# Substitutions at an Antibody Interface on Ribosomal Protein S15

The target is 30S ribosomal protein S15 from Candidatus Legionella polyplacis, and the binder is an antibody Fv with a heavy and a light chain, each numbered sequentially from its first residue.

Target sequence: MSNDSYIVKENINYDTGSVDVQISLMTSRIKYLTDHFKNNRNDFHSKLGLKKLVNKRKKLLKYLKRTNIDKYKEIIDNLNLRDSY

Starting design: VH: QVQLQQSGPELVRPGASVKISCKASGYNFTSYLMNWVKQRPGQGLEWIGWIYPLRGITKYNEKFKGKATLTVDKSSSTAFMQLSSLTSEDSAVYFCATGEDDDLSYWGQGTTVTVSS VL: DIVMTQAAFSNPVTLGTSASISCRSSKSIVDNFGFTYLYWYLQRPGQSPQLLIYRVSDRASGVPDRFSGSGSGTDFALRISRVEAEDVGVYYCGQSTNGLLTFGTGTKLELK

Predicted structure:
Amino acid sequence: MSNDSYIVKENINYDTGSVDVQISLMTSRIKYLTDHFKNNRNDFHSKLGLKKLVNKRKKLLKYLKRTNIDKYKEIIDNLNLRDSY
Amino acid sequence: QVQLQQSGPELVRPGASVKISCKASGYNFTSYLMNWVKQRPGQGLEWIGWIYPLRGITKYNEKFKGKATLTVDKSSSTAFMQLSSLTSEDSAVYFCATGEDDDLSYWGQGTTVTVSS
Amino acid sequence: DIVMTQAAFSNPVTLGTSASISCRSSKSIVDNFGFTYLYWYLQRPGQSPQLLIYRVSDRASGVPDRFSGSGSGTDFALRISRVEAEDVGVYYCGQSTNGLLTFGTGTKLELK
């Protein structure tokens, strides 16, 4: 079982088979939800979900940086994320 | 402006293979999944699978495993779908589609594949 | 696997009145973070599908506000107020909760 398989088990609603794809999908969803809050400040039930999603992506990025720095650097660049993980 | 331009119609014989293309422009091709969708005449939409262009990682609807193969050429921002062992059931319009949240905001114009004896 | 169910036809409507199209999922499509990735698409005759609604109720860019989405859990609806002739076509719901896309069977909107 690869390290990617271990992380996939924790992320059952994003079962895409790869840490790279999970991070990409989470980044897209975070972008839309962040824009949603700028325009719809009364959607309080989504604020907690957004914070959890950002934290989960952070965990996946930290894992990827530790286990495969080349993939980490490529995904950070591809998604325009800061290298602060 | 995001555009997905698909290759032209295909007329093919049973048992053959066909490869159709989807050229993307107006966005960062490697950042988002490229999806493929089948629509038989008079029928609904069927999701075939997606490919993550950065890595070539794919996910398939189980119905299409062994039938469809998804690839990309990152240098030309082009996605491909090959259909193998064609039968009349494969006659359909095939769309490529993408979006930031799997919402399929952008669709190609469709490629008609006709399998005839 | 998640099955999305729609009636094949809506009740015919008169121009300028409202229509409602239902979609039901075989399982809850709410993710572990509390979000529901339900979409609505319109396919006009001879055209590619067009995204109308994402995340249950958010209108896609350029979609008029007479289109509204609602629902939760397993039951969802698209409402079209002041139906216009260009609204004729087949409406599909869709979901992508687990990275696997599933479309509804499609509902044809008809005018009287």

The structures and the binding outcomes below alike come from a computer model; nothing here was measured in a laboratory.

## Heavy CDR-H1, heavy CDR-H3 and light Y37

The first step made three substitutions in the starting design: heavy S31->I, heavy I57->V and light Y37->D. Computed binding went down by a large margin, and the starting design remained the running best. Heavy S31, in CDR-H1, had formed a hydrogen bond from its backbone to the target's S24 and one from its side chain to the backbone of the target's N78. Heavy I57, in CDR-H2, had rested on the target's S18 and V21, and light Y37, in CDR-L1, on the target's R29. The model gave no trustworthy pose for the variant, so its new contacts are unknown. Aspartate might seem a good partner for R29, but a charge buried in a close contact can cost more than it returns, which may be part of the loss. The three changes cannot be separated.

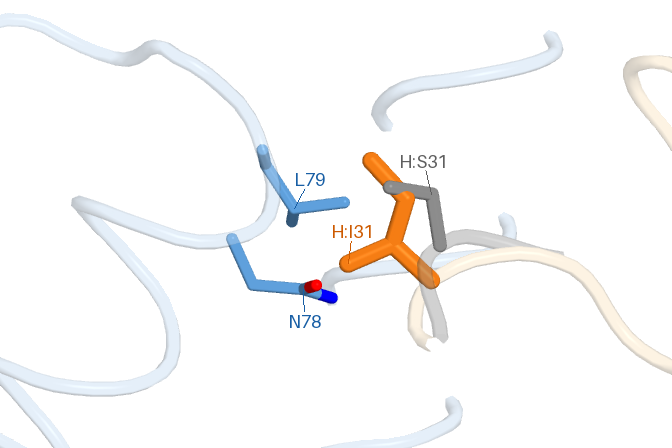
Heavy S31->I, with the variant laid onto the earlier design's pose: old side chain gray, new one orange, and the target's N78 and L79 blue. Dashes in these pictures mark polar contacts in a single prediction; the discussion ignores those that don't recur across predictions.

The next step made a single substitution in heavy CDR-H3, D102->S. Predicted binding was essentially unchanged, and the starting design was kept. D102 had formed a salt bridge with the target's R29; S102 made no lasting contact with the target. Elsewhere, heavy D103 gained a hydrogen bond to the target's Y32, while heavy E100 lost its own to that residue, and heavy W50 and I57 let go of the target's T16 and S18. Heavy D101 also bridges to R29, which may be why the charge at 102 could be spared.

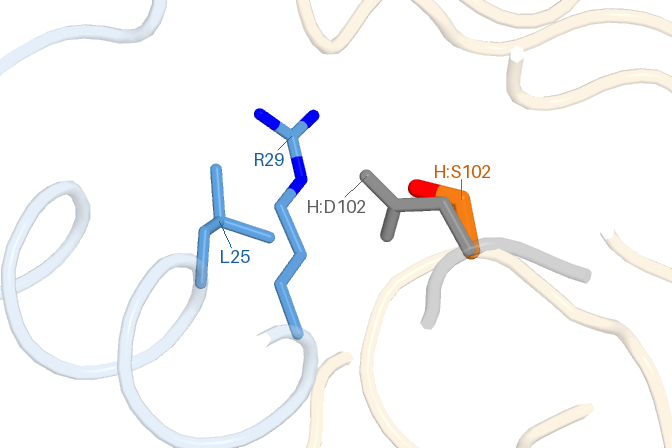
Heavy D102->S, with the target's L25 and R29.

Heavy S31->I and light Y37->D were then made together, leaving heavy I57 in place. The result was again a large predicted loss, and the running best did not change. The same contacts to S24, N78 and R29 were at stake, and again no reliable pose emerged. Restoring I57 therefore did not rescue the pair, although this does not show which of the two was at fault. The buried acid at light 37 remains a plausible contributor.

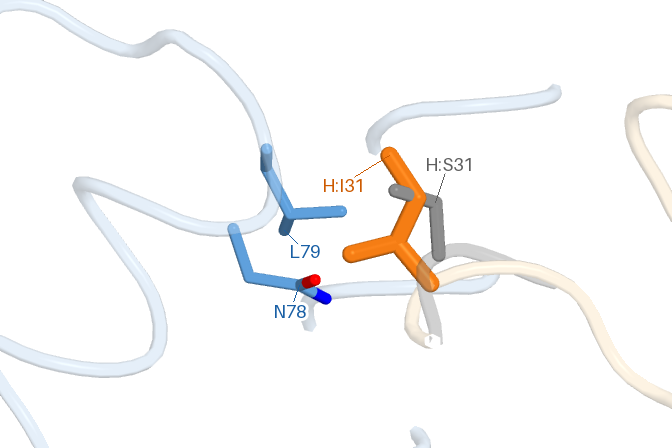
Heavy S31->I, with the variant laid onto the earlier design's pose, and the target's N78 and L79.

Heavy S31->I next appeared alongside heavy E100->P. Predicted binding was plainly reduced, and the starting design still stood. In CDR-H3, E100 had been busy: a backbone hydrogen bond to the target's S28, a salt bridge with K31, and both contact and a hydrogen bond with Y32. Proline carries no charge, so the salt bridge could not survive. Whether that caused the loss is uncertain, because the pose was not dependable and the two substitutions came as a pair.

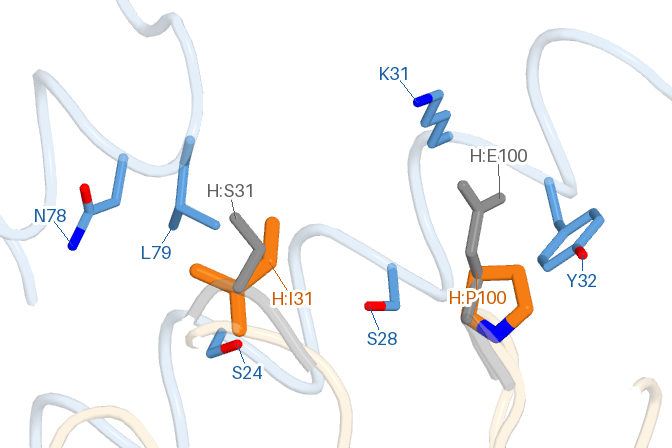
Heavy E100->P and S31->I, with the target's S24, S28, K31, Y32, N78 and L79.

## Heavy CDR-H2

Two CDR-H2 substitutions followed, heavy R55->S and heavy I57->V. Computed binding went up plainly, and the pair was carried forward as the new running best. R55 had formed salt bridges with the target's D20 and E74 and a hydrogen bond to the backbone of K71, but it also held its positive charge close to that of K71. S55 kept only a hydrogen bond to D20. V57, one carbon smaller than isoleucine, still rested on S18 and V21. Light T97 gained contact with the target's I12, whereas heavy S31 lost its hydrogen bond to the backbone of N78 and light N32 its contact with N13. Relief from the repulsion between R55 and K71 may have outweighed the lost salt bridges, though the two substitutions were not tested apart.

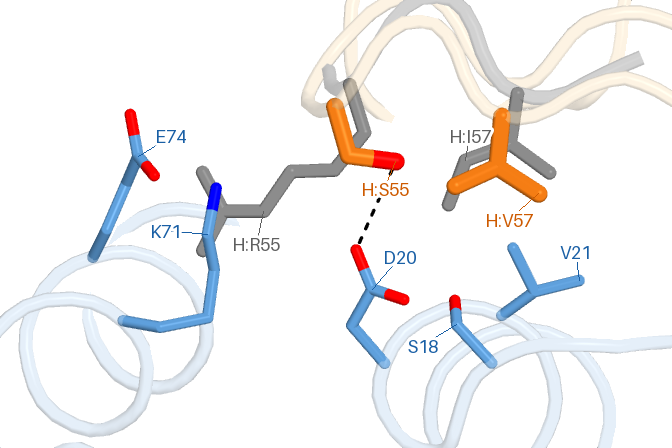
Heavy R55->S and I57->V, with the target's S18, D20, V21, K71 and E74.

A lone substitution in the same loop came next: heavy Y52->F. It brought a large predicted loss and was not kept. Y52 had lain against the target's D20, V21 and S24, and no credible pose was found for F52. Phenylalanine keeps the aromatic ring and lacks only the hydroxyl, so the polar group probably matters in this partly polar setting. The inference is cautious, since the running best showed no hydrogen bond from Y52.

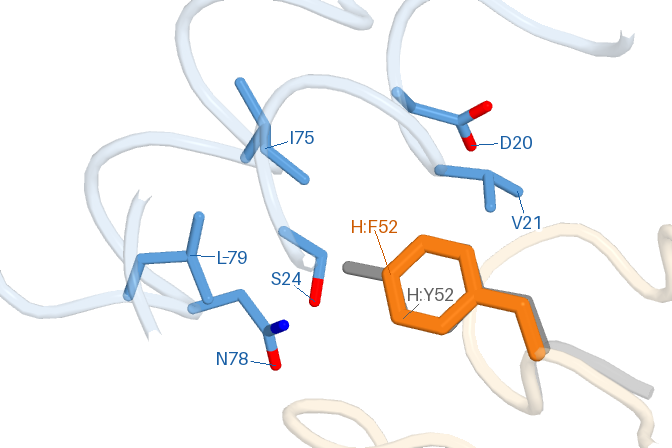
Heavy Y52->F, with the target's D20, V21, S24, I75, N78 and L79.

## The rim of the interface and heavy CDR-H3

Three positions at the rim then changed at once: heavy S31->Y, heavy K59->E and light S28->K. Predicted binding was reduced severely, and the running best stayed as it was. All three original residues had touched the target only lightly, S31 at S24 and N78, K59 at D15 and T16, and light S28 at E10 and I12. The variant's pose could not be trusted. One possible reason is that E59 set a negative charge near the target's D15, where a lysine had been, but the mixture hides each substitution's share.

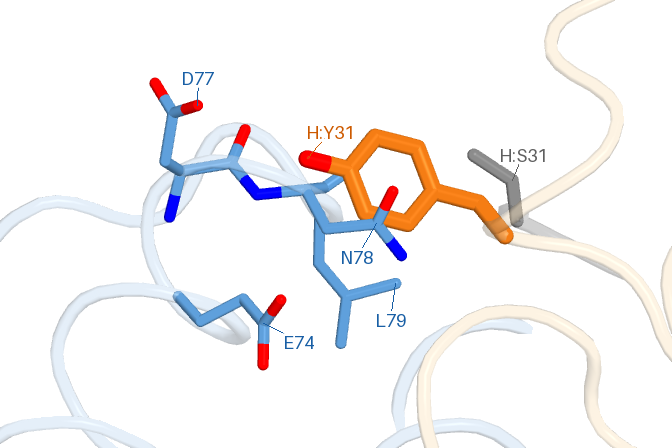
Heavy S31->Y, with the variant laid onto the earlier design's pose, and the target's E74, D77, N78 and L79.

The light chain alone was altered in the following step, by S28->D and Y37->E. Computed binding went down sharply, and neither substitution was retained. Light S28 had lightly met the target's E10 and I12, and light Y37 had rested on R29. No firm pose was available afterwards. Like the aspartate tried earlier at light 37, glutamate would place a charge in a close contact, and the cost of burying it may exceed any attraction to R29. Light D28 may have contributed too.

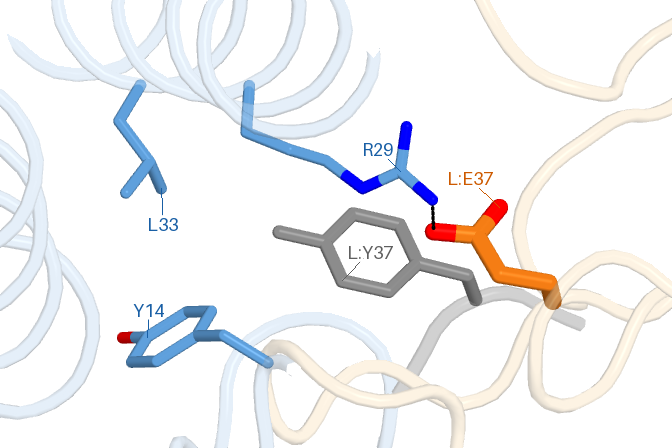
Light Y37->E, with the target's Y14, R29 and L33.

Three substitutions then came together: heavy E100->P and D102->L in CDR-H3, and light D58->N in CDR-L2. This time there was a clear predicted gain, and all three entered the running best. E100 gave up its backbone hydrogen bond to the target's S28 and its salt bridge with K31, and P100 rested on Y32 instead. D102 lost its salt bridge with R29, while L102 lay lightly near L25. Light D58 had grazed Y32 and H36; N58 grazed only H36. Around them, heavy L33 reached L25, the backbone of heavy D101 formed a hydrogen bond to S28, and heavy D103 formed one to Y32. Light F35 lost L50 and light T97 lost I12. A nonpolar residue beside L25 may suit this patch better than a charged one, but the gain belongs to the group. E100->P had been part of a loss in a different design with a different partner.

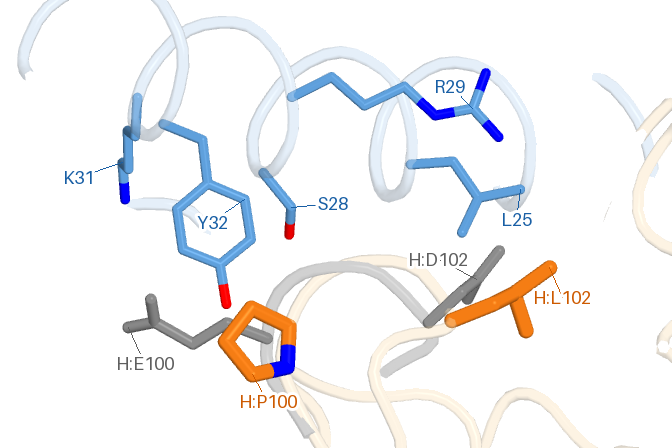
Heavy E100->P and D102->L, with the target's L25, S28, R29, K31 and Y32.

## Heavy CDR-H2 and the light-chain aromatics

At heavy 57, the running best's valine was replaced by leucine, V57->L. The outcome was a plain predicted loss, so valine was kept. V57 had rested on the target's V21; L57 touched both D20 and V21, but the binder shifted its pose. Heavy N28 lost its hydrogen bond to N78, heavy T30 its backbone hydrogen bond to the same residue, and heavy L33 its contact with L25. Light F33 reached Y14 and G49, and light F35 reached the target's F37. The larger side chain may not fit without moving its neighbors.

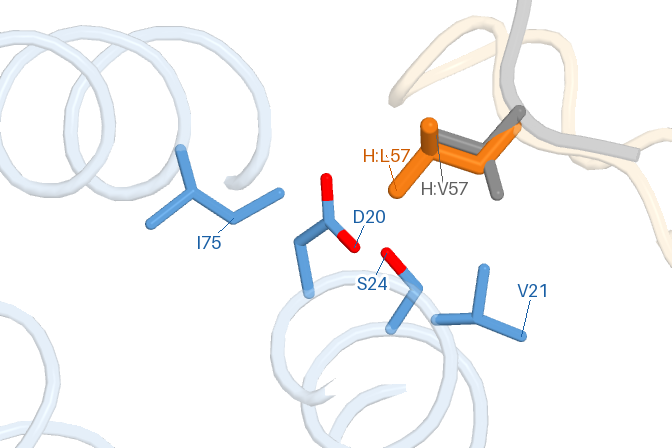
Heavy V57->L, with the old binder laid onto the new pose, and the target's D20, V21, S24 and I75.

Heavy T30->N, light F33->L and light F35->Y were tried as a set. Predicted binding fell plainly, and the running best was unaltered. T30 had made hydrogen bonds to the target's N78 from both backbone and side chain; N30 kept only the backbone one. Light F33 had covered K52, L53 and K56, and its leucine replacement lost K56. Light F35 had touched the target's L33, S46 and G49, but Y35 held only L33. Heavy S31 gained a backbone hydrogen bond to S24, and light Y37 gained one to R29. The smaller side chain at light 33 may simply cover less of the target, though no single substitution can be blamed.

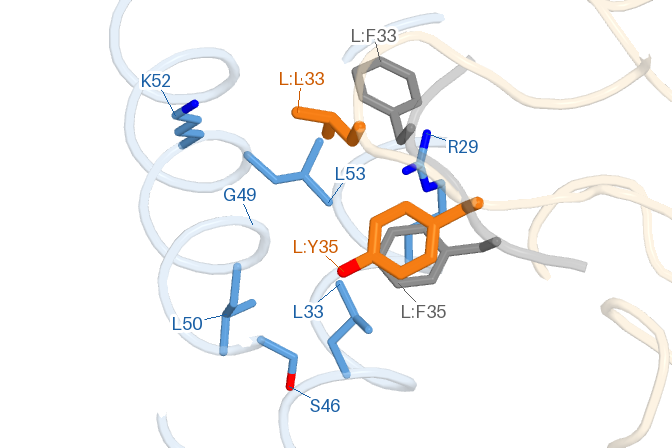
Light F35->Y and F33->L, with the target's R29, L33, S46, G49, L50, K52 and L53.

Heavy L54->Y was a single substitution in CDR-H2. Computed binding went down plainly, and leucine stayed. L54 had lain against the target's E74, I75 and N78. Y54 kept all of these and added hydrogen bonds to E74 and to the backbones of K71 and I75, while heavy N28 lost its hydrogen bond to N78. On contacts alone the tyrosine looks richer, so they do not explain the result.

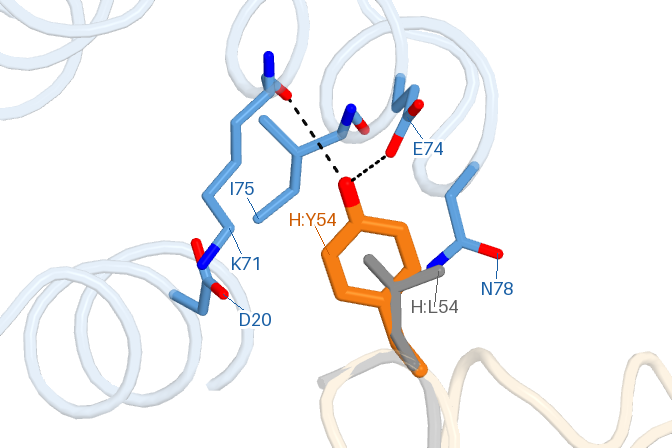
Heavy L54->Y, with the target's D20, K71, E74, I75 and N78.

The same position then received isoleucine, L54->I. Here too there was a plain predicted loss, and L54 was retained. I54 touched N78 and L79 but no longer E74 or I75, and heavy N28 again lost its bond to N78. The light chain gained a backbone-to-backbone hydrogen bond between V30 and the target's I12, plus contacts from F33 to G49 and from F35 to L50. Isoleucine matches leucine in size and greasiness but branches differently, so shape may be what counts.

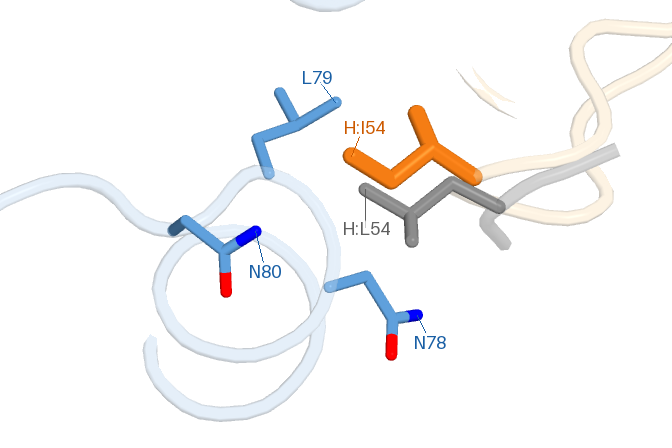
Heavy L54->I, with the old binder laid onto the new pose, and the target's N78, L79 and N80.

## Heavy CDR-H3, heavy CDR-H1 and the light chain

Heavy P100->I was paired with light F35->M. The pair suffered a large predicted loss and was set aside. I100 touched S28 as well as the Y32 that P100 had met, yet heavy D101 lost its backbone hydrogen bond to S28. Light M35 kept the target's L33 but not S46 or G49. Heavy Y52 gained a hydrogen bond to N78 as heavy N28 lost one. Methionine has no aromatic ring to spread across the light-chain site, which may matter, but the effect of I100 is mixed in.

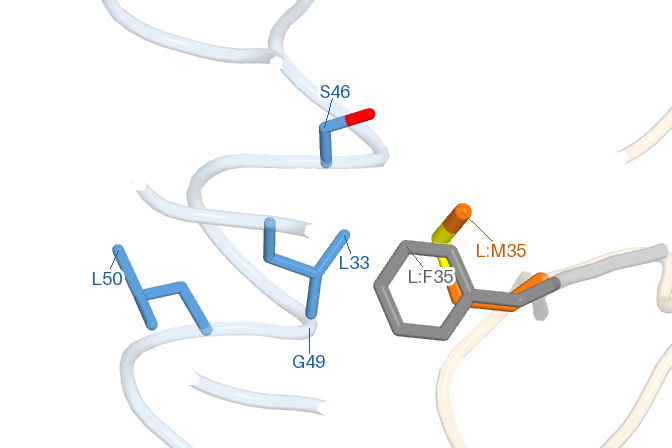
Light F35->M, with the target's L33, S46, G49 and L50.

Heavy S31->I returned, now alone and in the improved design. Computed binding went up plainly, and I31 joined the running best. S31 had only lightly touched S24 and N78, whereas I31 made a backbone hydrogen bond to S24. Heavy Y52 gained contact with I75 and a hydrogen bond to N78, while heavy N28 lost its bond to N78. Isoleucine's nonpolar side chain may favor this arrangement, though the new bond comes from its backbone. The earlier losses with I31 all involved other substitutions and a different design.

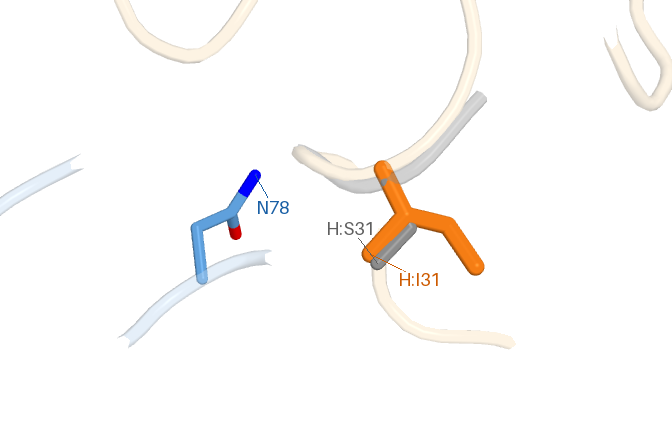
Heavy S31->I, with the target's N78.

Three light-chain substitutions followed: Y37->L, N58->D and T97->L. Predicted binding was about the same, and the running best was left alone. L37 only skimmed R29, while D58 and L97 kept no steady contact, where N58 and T97 had lightly met H36 and I12. Light D31 gained a salt bridge with R29, heavy I31 reached L79, and heavy L102 settled on L25. The new salt bridge may have offset the weaker contact at light 37.

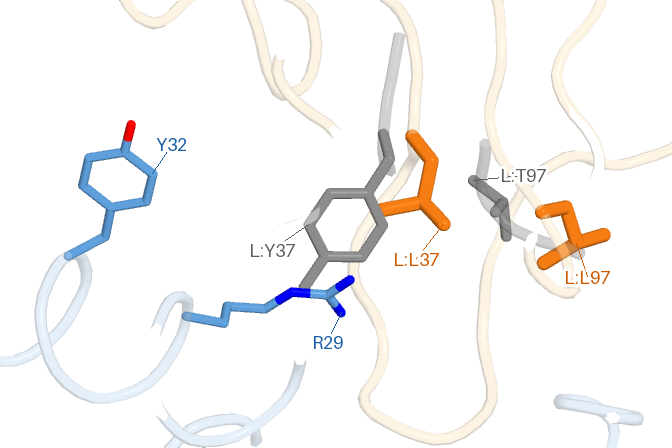
Light Y37->L and T97->L, with the target's R29 and Y32.

Heavy P100->Q, heavy L102->V and light F35->L were then combined. Predicted binding was sharply reduced, and none was adopted. Q100 formed a backbone hydrogen bond to S28, which P100 had only brushed, and V102 stayed lightly near L25, as L102 had. Light F35 had spanned the target's L33, S46, G49 and L50; L35 touched R29 and L33. The pose shifted: heavy T30 lost its backbone bond to N78, heavy L33 lost V21, and heavy Y52 lost I75. Heavy I31 gained N78 and L79, and light Y37 a hydrogen bond to R29. A smaller, nonaromatic residue at light 35 may hold the site less well, though its share is unresolved.

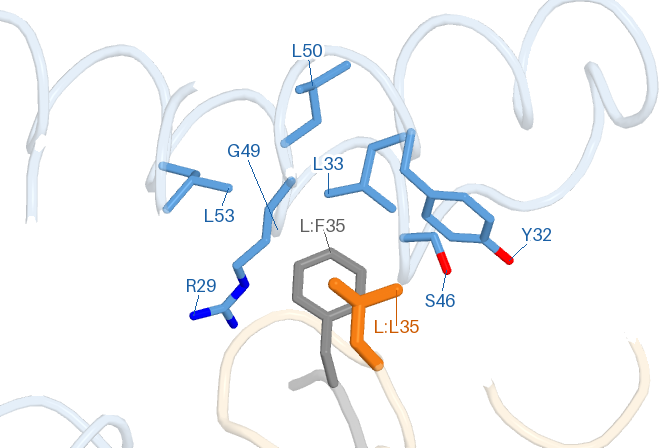
Light F35->L, with the target's R29, Y32, L33, S46, G49, L50 and L53.

## The assembled interface

The overall best was the design that gained heavy I31. Against the start it carries heavy S31->I, R55->S, I57->V, E100->P and D102->L, with light D58->N. Its predicted gain over the starting design is large, and the model is moderately confident in its interface.

Final design: VH: QVQLQQSGPELVRPGASVKISCKASGYNFTIYLMNWVKQRPGQGLEWIGWIYPLSGVTKYNEKFKGKATLTVDKSSSTAFMQLSSLTSEDSAVYFCATGPDLDLSYWGQGTTVTVSS VL: DIVMTQAAFSNPVTLGTSASISCRSSKSIVDNFGFTYLYWYLQRPGQSPQLLIYRVSNRASGVPDRFSGSGSGTDFALRISRVEAEDVGVYYCGQSTNGLLTFGTGTKLELK

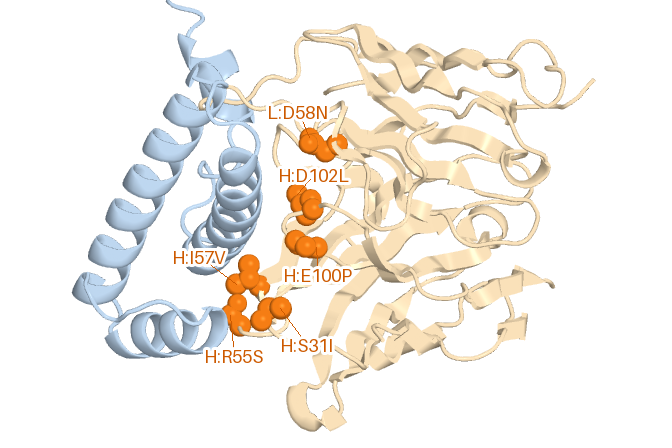
The whole final complex, with the target pale blue, the binder pale orange, and the side chains that differ from the start shown as orange spheres.

## What this target wants from a binder

The predictions favor a heavy chain that is mostly nonpolar, with a few well-placed polar groups. Heavy Y52 should keep both ring and hydroxyl, since removing the hydroxyl alone was very costly. Heavy 54 favors leucine over tyrosine or isoleucine, each tested singly, beside E74, I75 and N78. Heavy 57 favors valine over leucine against V21, while valine over isoleucine was tested only in company. Isoleucine at heavy 31 helped on its own, but only in the improved design. Serine at heavy 55, facing D20, looks preferable to an arginine crowding K71, with the doubt that it arrived alongside V57.

In CDR-H3, heavy D101 keeps a salt bridge with R29 and was never varied. D102 proved dispensable, and proline at 100 with leucine at 102 belonged to a successful group, so their separate worth is unknown. Heavy T30 bonds to N78 and is best left alone, though asparagine there was tried only in a set.

On the light chain, the predictions favor phenylalanine at 33, over G49, K52, L53 and K56, and at 35, over L33, S46, G49 and L50. Every replacement at these two positions came with a loss, but always with other substitutions. Light 37 seems to tolerate tyrosine or leucine near R29, while both acids appeared only in heavily losing combinations. Also best avoided, with the same doubt, are an acid at heavy 59 near D15 and a charge of either sign at light 28.